User: A phenylalanine on a strand of 8-oxo-dGTP diphosphatase, a bacterial enzyme that clears an oxidized nucleotide, seems to anchor this site: four residues of a nanobody pack on it. I'd like to learn what improves that nanobody.
Target: MLRKSLIVLLALVNEKNEVLISLRKNKKEYDGYWEYPGGKVEEDETLEQAIIREIKEEINLEISKNCVAPLTFAVDQHGGSETILFLYICRKWEGSITSLLDQKIKWVKPIDLAEYEMPAPNRFLNSILRDWV
Starting nanobody: QVQLQESGGGLVQAGGSLRLSCAASGNVPGINLRGWYRQAPGKEREFVAGIFTTFRAFADSVKGRFTISRDNAKNTVYLQMNSLKPEDTAVYYCAAISIAKDIEYWGQGTQVTVSS

Here is the predicted structure of the unmutated complex.
């Protein structure tokens, strides 16, 4: 029926109230756009487990399940496909941020996110984050 | 196995309101997301509204007119549709999704017809 993707995204927020975004690279959709770190939820994986796994894989951070909280979700539907995006927030982690996939990363104030090319569903996600931070 | 049953559909004049209900029965393990979709003749099924924990999401075409709520005691999700337009005419389906198991359950649908 609909081709569904379940995506977790994490707003890592530092002590300056900046959020980490990364540049999409070598992607079929939104290549060259900025996004929150994250990825697809795998089989038999909770949303929190997917977040912890993706963040370790992409930016080499250790985060505790107790330090992430859901912030919102969005549904993006076009053509015969649907993406459900779950945005979580985290202010505490272990390790130093390293881009393990050679993606550019940047700290940005939520109020300034509108200056970056980001996927269409991000307009809603960003507005919720801006109100929280 | 989860079974979903929609109710509350019908014929209403433009500007009117309807309340749809989606009762879930059977074994409901690990359902994280409940929602409503709709399908007009000759069109693809489109997302209308969803609820995940305390968070809600809506399609742009219904924002400000539709609301979604849940009664956990009755295991029922409601779609309140206000300021209805002829363009809202469709079969409305409720859905329940187990995220961890990547399983989705669907009701059989209820017809909503909005006359001009």
């Amino acid at each position: 029926m609909l081709r569904k993707s379940l995506i977790v995204l994490l707003a890592l927020v530092n002590e300056k109230n900046e959020v980490l975004i990364s540049l999409r690279k070598n992607k079929k959709e939104y290549d060259g756009y900025w996004e929150y770190p994250g990825g697809k939820v795998e089989e038999d994986e909770t949303l929190e487990q997917a977040i912890i796994r993706e963040i370790k894989e992409e930016i080499n951070l250790e985060i505790s399940k107790n330090c992430v909280a859901p912030l919102t979700f969005a549904v993006d539907q076009h053509g015969g496909s649907e993406t459900i995006l779950f945005l979580y927030i985290c202010r505490k982690w272990e390790g130093s941020i390293t881009s393990l996939l050679d993606q550019k990363i940047k700290w940005v104030k939520p109020i300034d996110l509108a200056e970056y090319e980001m996927p269409a569903p991000n307009r809603f996600l960003n507005s919720i984050l801006r109100d929280w931070v | 196995q989860v079974q979903l049953q929609e109710s509350g559909g019908g014929l209403v004049q433009a500007g009117g309101s309807l309340r749809l209900s989606c009762a879930a029965s059977g074994n409901v393990p690990g359902i994280n997301l409940r929602g409503w979709y709709r399908q007009a003749p000759g069109k693809e099924r489109e997302f209308v509204a969803g609820i995940f924990t305390t968070f809600r999401a809506f399609a742009d075409s219904v924002k400000g007119r539709f609301t979604i709520s849940r009664d956990n005691a009755k295991n029922t999700v409601y779609l309140q549709m206000n300021s209805l337009k002829p363009e809202d005419t469709a079969v409305y389906y409720c859905a329940a999704i187990s995220i961890a198991k990547d399983i989705e359950y669907w009701g059989q649908g209820t017809q909503v017809t909005v006359s001009s």

Reply: That residue is Phe73, numbering each chain sequentially as shown. Around it lie more greasy side chains, with Lys4 and Glu82 adding charge. Nothing here was made or tested in a laboratory: structures and binding effects alike are computed.

User: Start with Phe52Leu plus Ala100Ile. In the parent, Phe52 in CDR2 packs on the target's Leu47, Phe73 and Phe86, and Ala100 in CDR3 shares a backbone hydrogen bond with its Asp44. My colleague thinks this mutant binds more poorly than the parent. Is that so?

Reply: Yes, your colleague is right, by a large predicted margin. The model can't place the mutant reliably, so there are no new contacts to read. Losing Phe52's aromatic ring may matter, but the edits aren't separated. The parent stays.

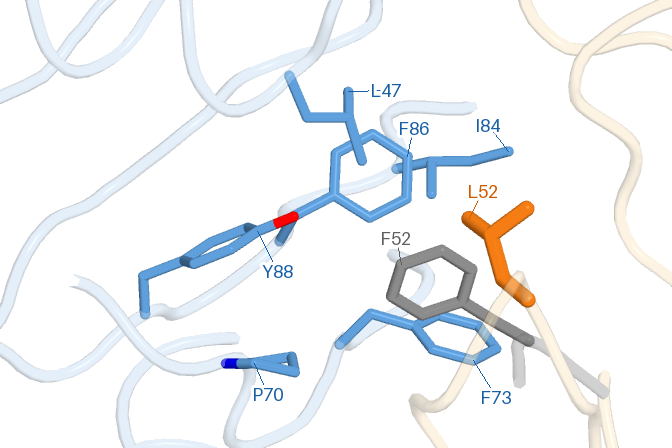
Phe52Leu, with the old side chain in gray, the new one in orange and the target's Leu47, Pro70, Phe73, Ile84, Phe86 and Tyr88 in blue. Each close-up shows one of several predicted models, with close polar atoms joined by dashes; only those that persist from model to model count as bonds in the text.

User: Predict what Phe52Glu with Ile99Phe does to target engagement. Ile99, in CDR3, packs on the target's Leu6, Leu47 and Phe86.

Reply: Probably much weaker engagement. Again the predicted pose can't be trusted. Glutamate probably puts a negative charge among greasy target residues, though Ile99Phe could contribute too. The parent is unchanged.

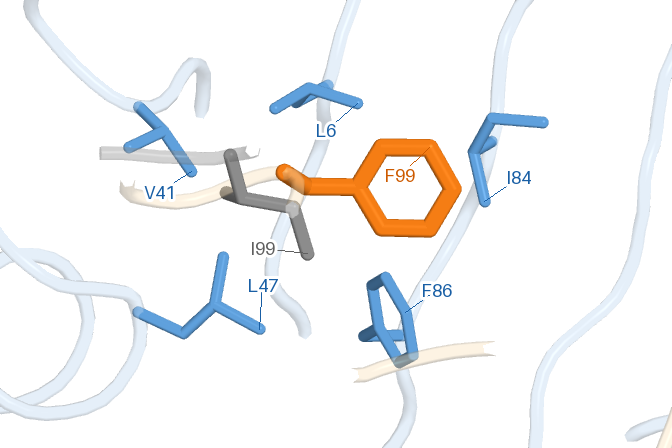
Ile99Phe beside the target's Leu6, Val41, Leu47, Ile84 and Phe86.

User: Does Ala57Trp with Glu104Tyr raise, lower or preserve binding? Ala57 in CDR2 packs on the target's Phe73; Glu104 in CDR3 packs on Lys4 and forms a salt bridge with it.

Reply: It lowers predicted binding sharply, and no dependable pose emerges. Tryptophan is far bulkier than alanine and may not fit at 57, but the pair can't be untangled. We keep the parent.

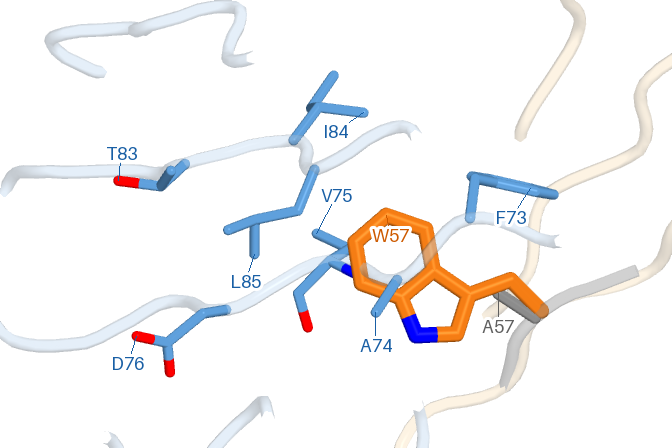
Ala57Trp laid onto the parent's pose, near the target's Phe73, Ala74, Val75, Asp76, Thr83, Ile84 and Leu85.

User: Does Ile99Val with Lys101Arg do anything to binding at all? Lys101 has no steady target contact.

Reply: Yes, it is predicted to strengthen it. Val99 keeps Leu6, Leu47 and Phe86 of the target and adds Val41. Nearby, Asn32 gains Leu47, Phe52 gains Tyr88, and Ala100 trades its backbone hydrogen bond with Asp44 for packing on Thr46. Valine's slightly smaller greasy side chain may suit this pocket better. Arg101 still touches nothing steadily. Both edits carry forward into the new parent.

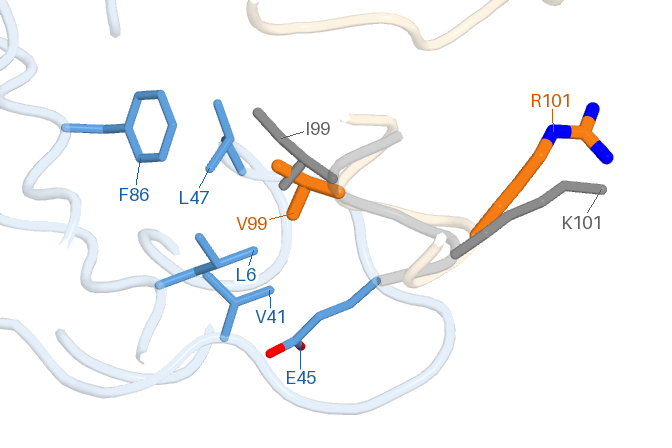
Ile99Val and Lys101Arg, with the target's Leu6, Val41, Glu45, Leu47 and Phe86.

User: In this parent, Phe52 packs on the target's Leu47, Pro70, Thr72, Phe73, Phe86 and Tyr88, while Arg56 only grazes Phe73. My colleague expects Phe52Gly with Arg56Lys to bind more poorly. Correct?

Reply: Correct, and the predicted loss is large, with no reliable pose. Glycine has no side chain to cover that greasy patch, whereas Arg56Lys keeps its positive charge, so position 52 is the likelier cause. The parent stands.

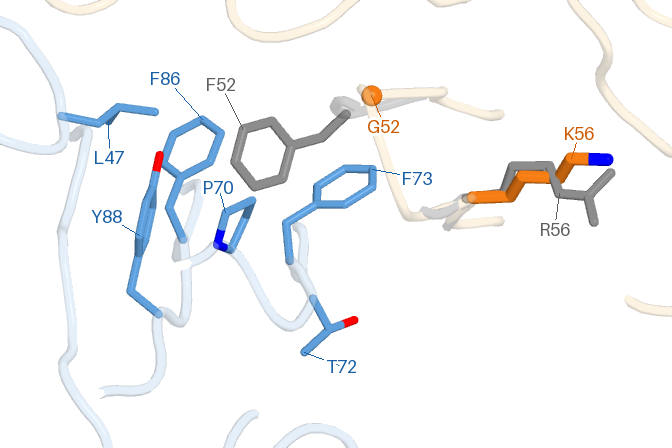
Phe52Gly and Arg56Lys laid onto the parent's pose, with the target's Leu47, Pro70, Thr72, Phe73, Phe86 and Tyr88.

User: Predict the consequence of Gly50Asp with Arg56His. Gly50, also in CDR2, has only a slight contact with the target's Phe73.

Reply: Probably much weaker engagement, again without a pose worth interpreting. A charged side chain so close to Phe73 may be unwelcome, though Arg56His is not ruled out. The parent remains.

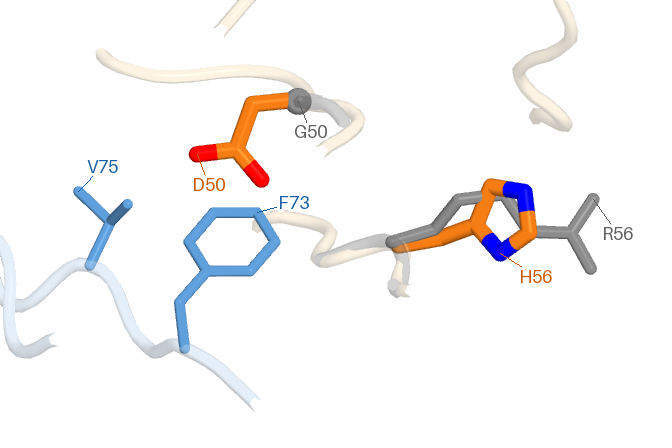
Gly50Asp and Arg56His laid onto the parent's pose, near the target's Phe73 and Val75.

User: And Phe52Leu with Phe55Pro: does it raise, lower or preserve binding? Phe55 in CDR2 packs on the target's Pro70, Leu71, Thr72 and Phe73.

Reply: It lowers predicted binding greatly. Leu52 retains only Phe73 and Phe86, and Pro55 only Leu71 and Thr72. Two aromatic rings are gone, which probably leaves too little greasy surface, but their shares are unknown. No change to the parent.

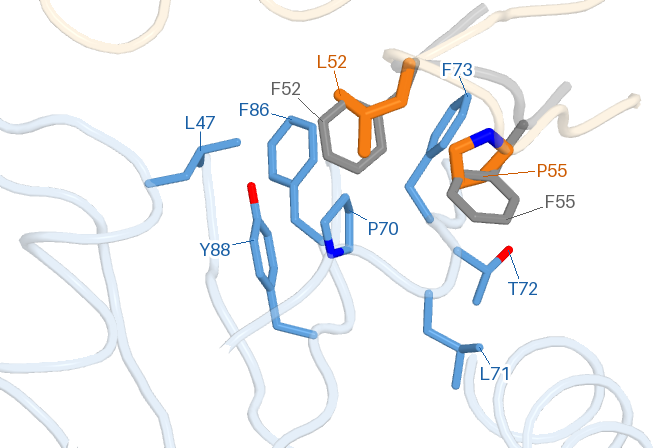
Phe52Leu and Phe55Pro, with the target's Leu47, Pro70, Leu71, Thr72, Phe73, Phe86 and Tyr88.

User: Does Arg56Gln with Val99Ser have any effect? Val99 now packs on the target's Leu6, Val41, Leu47 and Phe86.

Reply: Yes, it is predicted to weaken binding, though less drastically than the previous mutant. Ser99 keeps only Leu47, and Ala100 loses Thr46. Gln56 merely grazes Phe73 and Phe124. A small polar side chain is probably a poor match for the pocket around 99. The parent is kept.

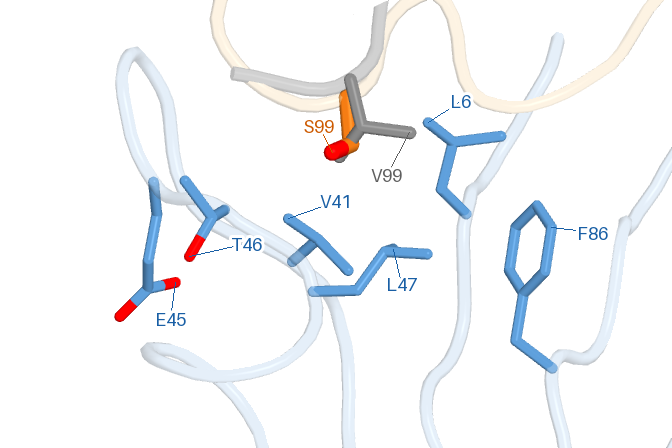
Val99Ser beside the target's Leu6, Val41, Glu45, Thr46, Leu47 and Phe86.

User: Next, Ala57Asn with Asp102Asn. Ala57 packs on the target's Phe73; Asp102, which bridges to Lys4 in the starting model, has no steady contact in this parent. My colleague says the mutant binds more poorly. Do you agree?

Reply: No, the prediction is stronger binding. Asn57's side chain hydrogen-bonds to the backbone of the target's Phe73 and packs on Phe73 and Phe124. Phe47 gains Phe73 while Phe55 loses it; Asn102 makes no steady contact. The new polar contact at 57 is a plausible reason, though Asp102Asn came along. Both edits join the parent.

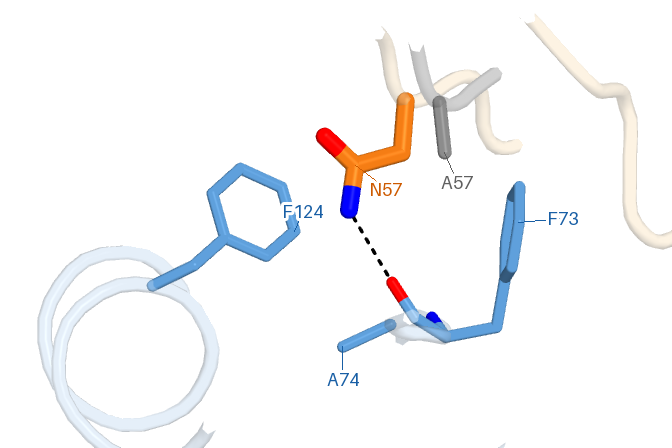
Ala57Asn with the target's Phe73, Ala74 and Phe124.

User: Predict the effect of Leu33Val with Ala100Leu. Leu33, in CDR1, packs on the target's Phe73 and Ile84, and Ala100 on Thr46.

Reply: Probably no real change in engagement. Val33 shifts to Phe86, Leu100 packs on Asp44 and Glu45 instead of Thr46, and Phe47 loses Phe73. Both positions stay greasy, so gains and losses may balance. The parent holds.

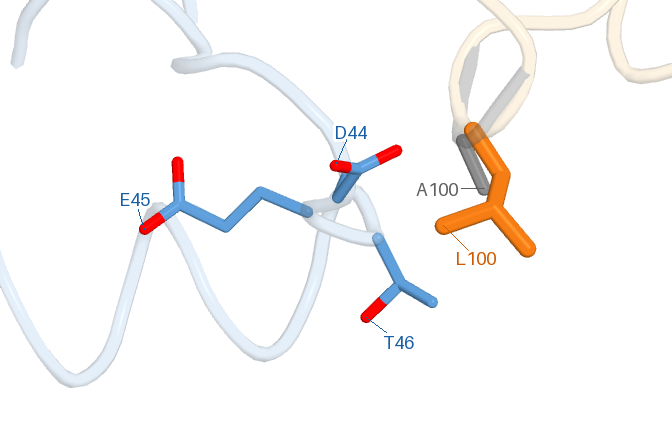
Ala100Leu near the target's Asp44, Glu45 and Thr46.

User: Would Gly30Ala with Glu104Trp raise, lower or preserve binding? Gly30 in CDR1 touches nothing steadily; Glu104 packs on and salt-bridges the target's Lys4.

Reply: It is predicted to preserve it. Trp104 gives up the salt bridge but packs on Lys4, Leu6, Glu82 and Ile84; that broad aromatic contact may offset the lost charge pair. Elsewhere, Leu33 swaps Ile84 for Phe86, Ile97 loses Lys4, and Ala100 trades Thr46 for a backbone hydrogen bond with Asp44. Ala30 stays without contact. With no gain, the parent stays.

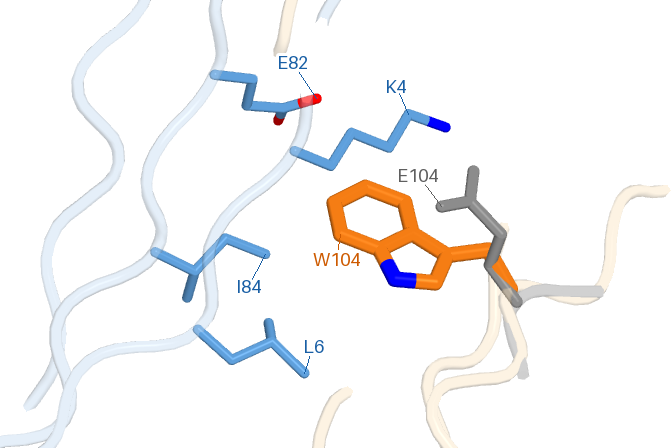
Glu104Trp with the target's Lys4, Leu6, Glu82 and Ile84.

User: Does Gly50Ile with Phe55Met do anything? Gly50 still just grazes the target's Phe73, and Phe55 packs on Pro70, Leu71 and Thr72.

Reply: Yes, it is expected to weaken binding. Oddly, Ile50 now packs on Phe73, and Met55 keeps its three partners and adds Phe73. But Leu33 swaps Phe73 and Ile84 for Phe86, and Asn32 loses Leu47, while Ala100 gains a backbone hydrogen bond with Asp44. Bulk at 50 may disturb its neighbors, but the contacts don't settle it. The parent survives.

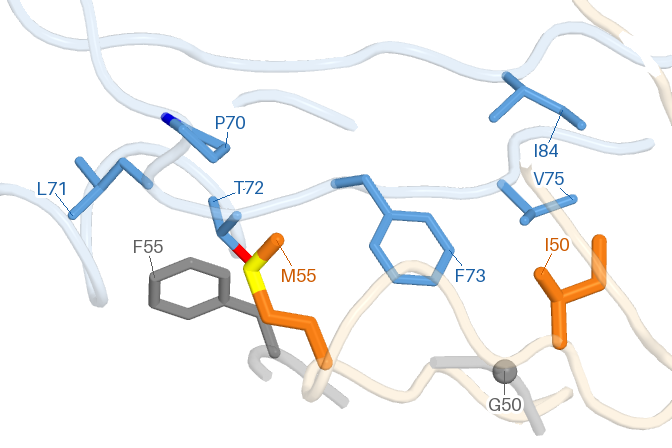
Gly50Ile and Phe55Met, with the target's Pro70, Leu71, Thr72, Phe73, Val75 and Ile84.

User: Now Leu33Phe with Gly50Arg. Leu33 packs on the target's Phe73 and Ile84. My colleague again predicts poorer binding than the parent. Right?

Reply: Right, and much poorer by prediction, with no trustworthy pose. A long, charged arginine in place of glycine near Phe73 is a likely problem, but Leu33Phe could share the blame. The parent is untouched.

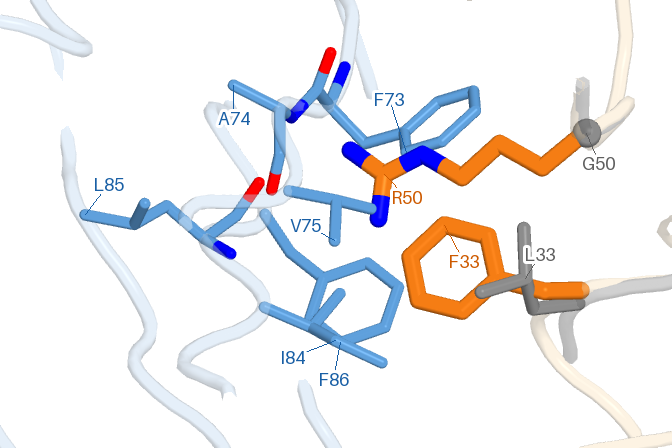
Leu33Phe and Gly50Arg laid onto the parent's pose, near the target's Phe73, Ala74, Val75, Ile84, Leu85 and Phe86.

User: Predict what Asn32Val with Leu33Tyr does. Asn32 in CDR1 packs on the target's Leu47, and Leu33 on Phe73 and Ile84.

Reply: Probably no appreciable change. Val32 and Tyr33 keep those same partners, which may be why. Around them, Phe47 exchanges Phe73 for Gln77, Phe55 gains Phe73, Ile97 gains Leu6, and Val99 loses Val41 and Phe86. The parent stays as it was.

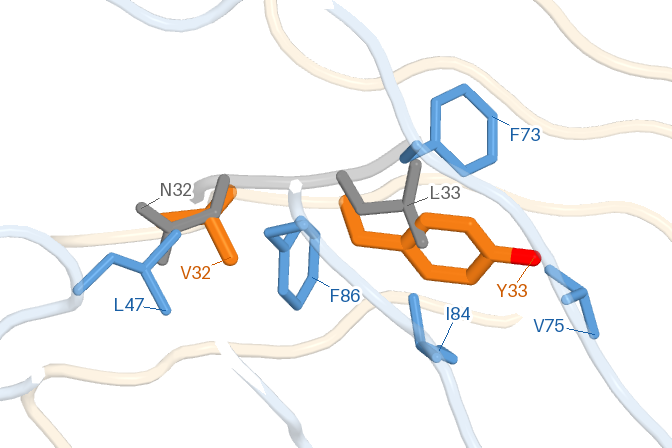
Asn32Val and Leu33Tyr, with the target's Leu47, Phe73, Val75, Ile84 and Phe86.

User: What about Phe52Leu with Phe55Arg: raise, lower or preserve? Phe52 covers the target's Leu47, Pro70, Thr72, Phe73, Phe86 and Tyr88; Phe55 covers Pro70, Leu71 and Thr72.

Reply: It lowers predicted binding by a wide margin. Leu52 keeps Thr72, Phe73 and Phe86; Arg55 keeps Thr72 and reaches Ile128. Ile31 gains Pro70, but Asn32 loses Leu47, Phe47 loses Phe73 and Thr53 loses Pro70. Swapping two aromatic rings for a smaller group and a charged one probably costs greasy contact. The parent is retained.

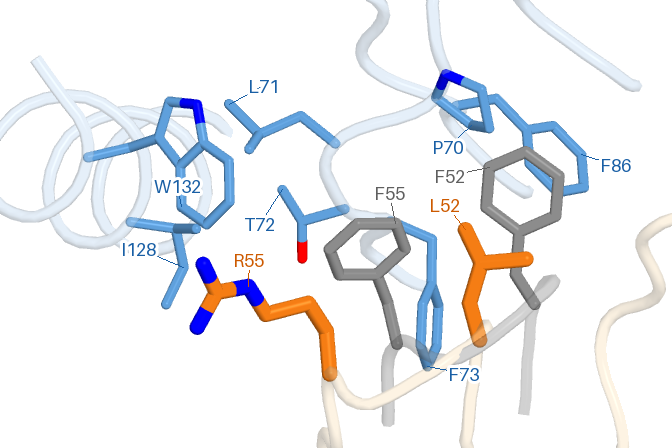
Phe52Leu and Phe55Arg, with the target's Pro70, Leu71, Thr72, Phe73, Phe86, Ile128 and Trp132.

User: So which design comes out best?

Reply: The parent carrying Ile99Val, Lys101Arg, Ala57Asn and Asp102Asn, predicted to bind better than the starting nanobody.
Best design: QVQLQESGGGLVQAGGSLRLSCAASGNVPGINLRGWYRQAPGKEREFVAGIFTTFRNFADSVKGRFTISRDNAKNTVYLQMNSLKPEDTAVYYCAAISVARNIEYWGQGTQVTVSS

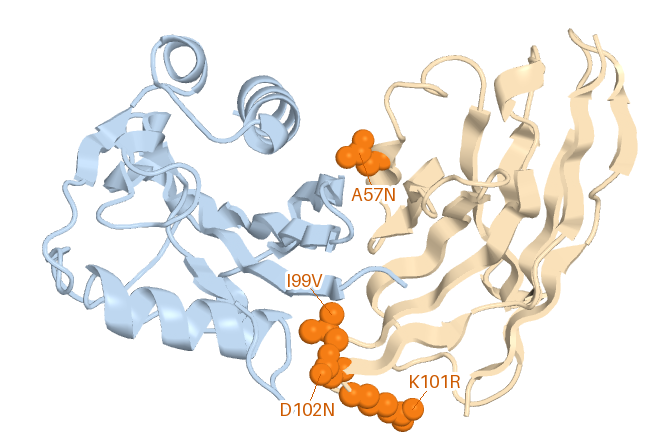
The whole final complex, target in pale blue and binder in pale orange, with the side chains that differ from the start as orange spheres.

User: What, then, does this target want from a binder?

Reply: The predictions favor a greasy, largely aromatic surface over Phe73 and its neighbors. Keep phenylalanine at 52: leucine, glycine and glutamate all accompany large losses, though always beside another edit. Phenylalanine also looks best at 55, where proline, arginine and methionine appear only in weaker mutants, never alone.

Keep glycine at 50; aspartate, isoleucine and arginine all coincide with losses. At 57, favor a small polar asparagine that can bond to Phe73's backbone, and avoid tryptophan's bulk. At 99, favor compact, greasy valine; serine and phenylalanine both appear in weaker mutants.

Some positions are more forgiving. Leu33 seems to tolerate valine or tyrosine, Asn32 valine, and Ala100 leucine. At 104, glutamate pairs with Lys4, yet tryptophan does about as well through packing. Tyr37, which hydrogen-bonds to Glu82, and Phe47, which packs on Phe73 and Val75, are never varied, so keeping them is simply the cautious choice.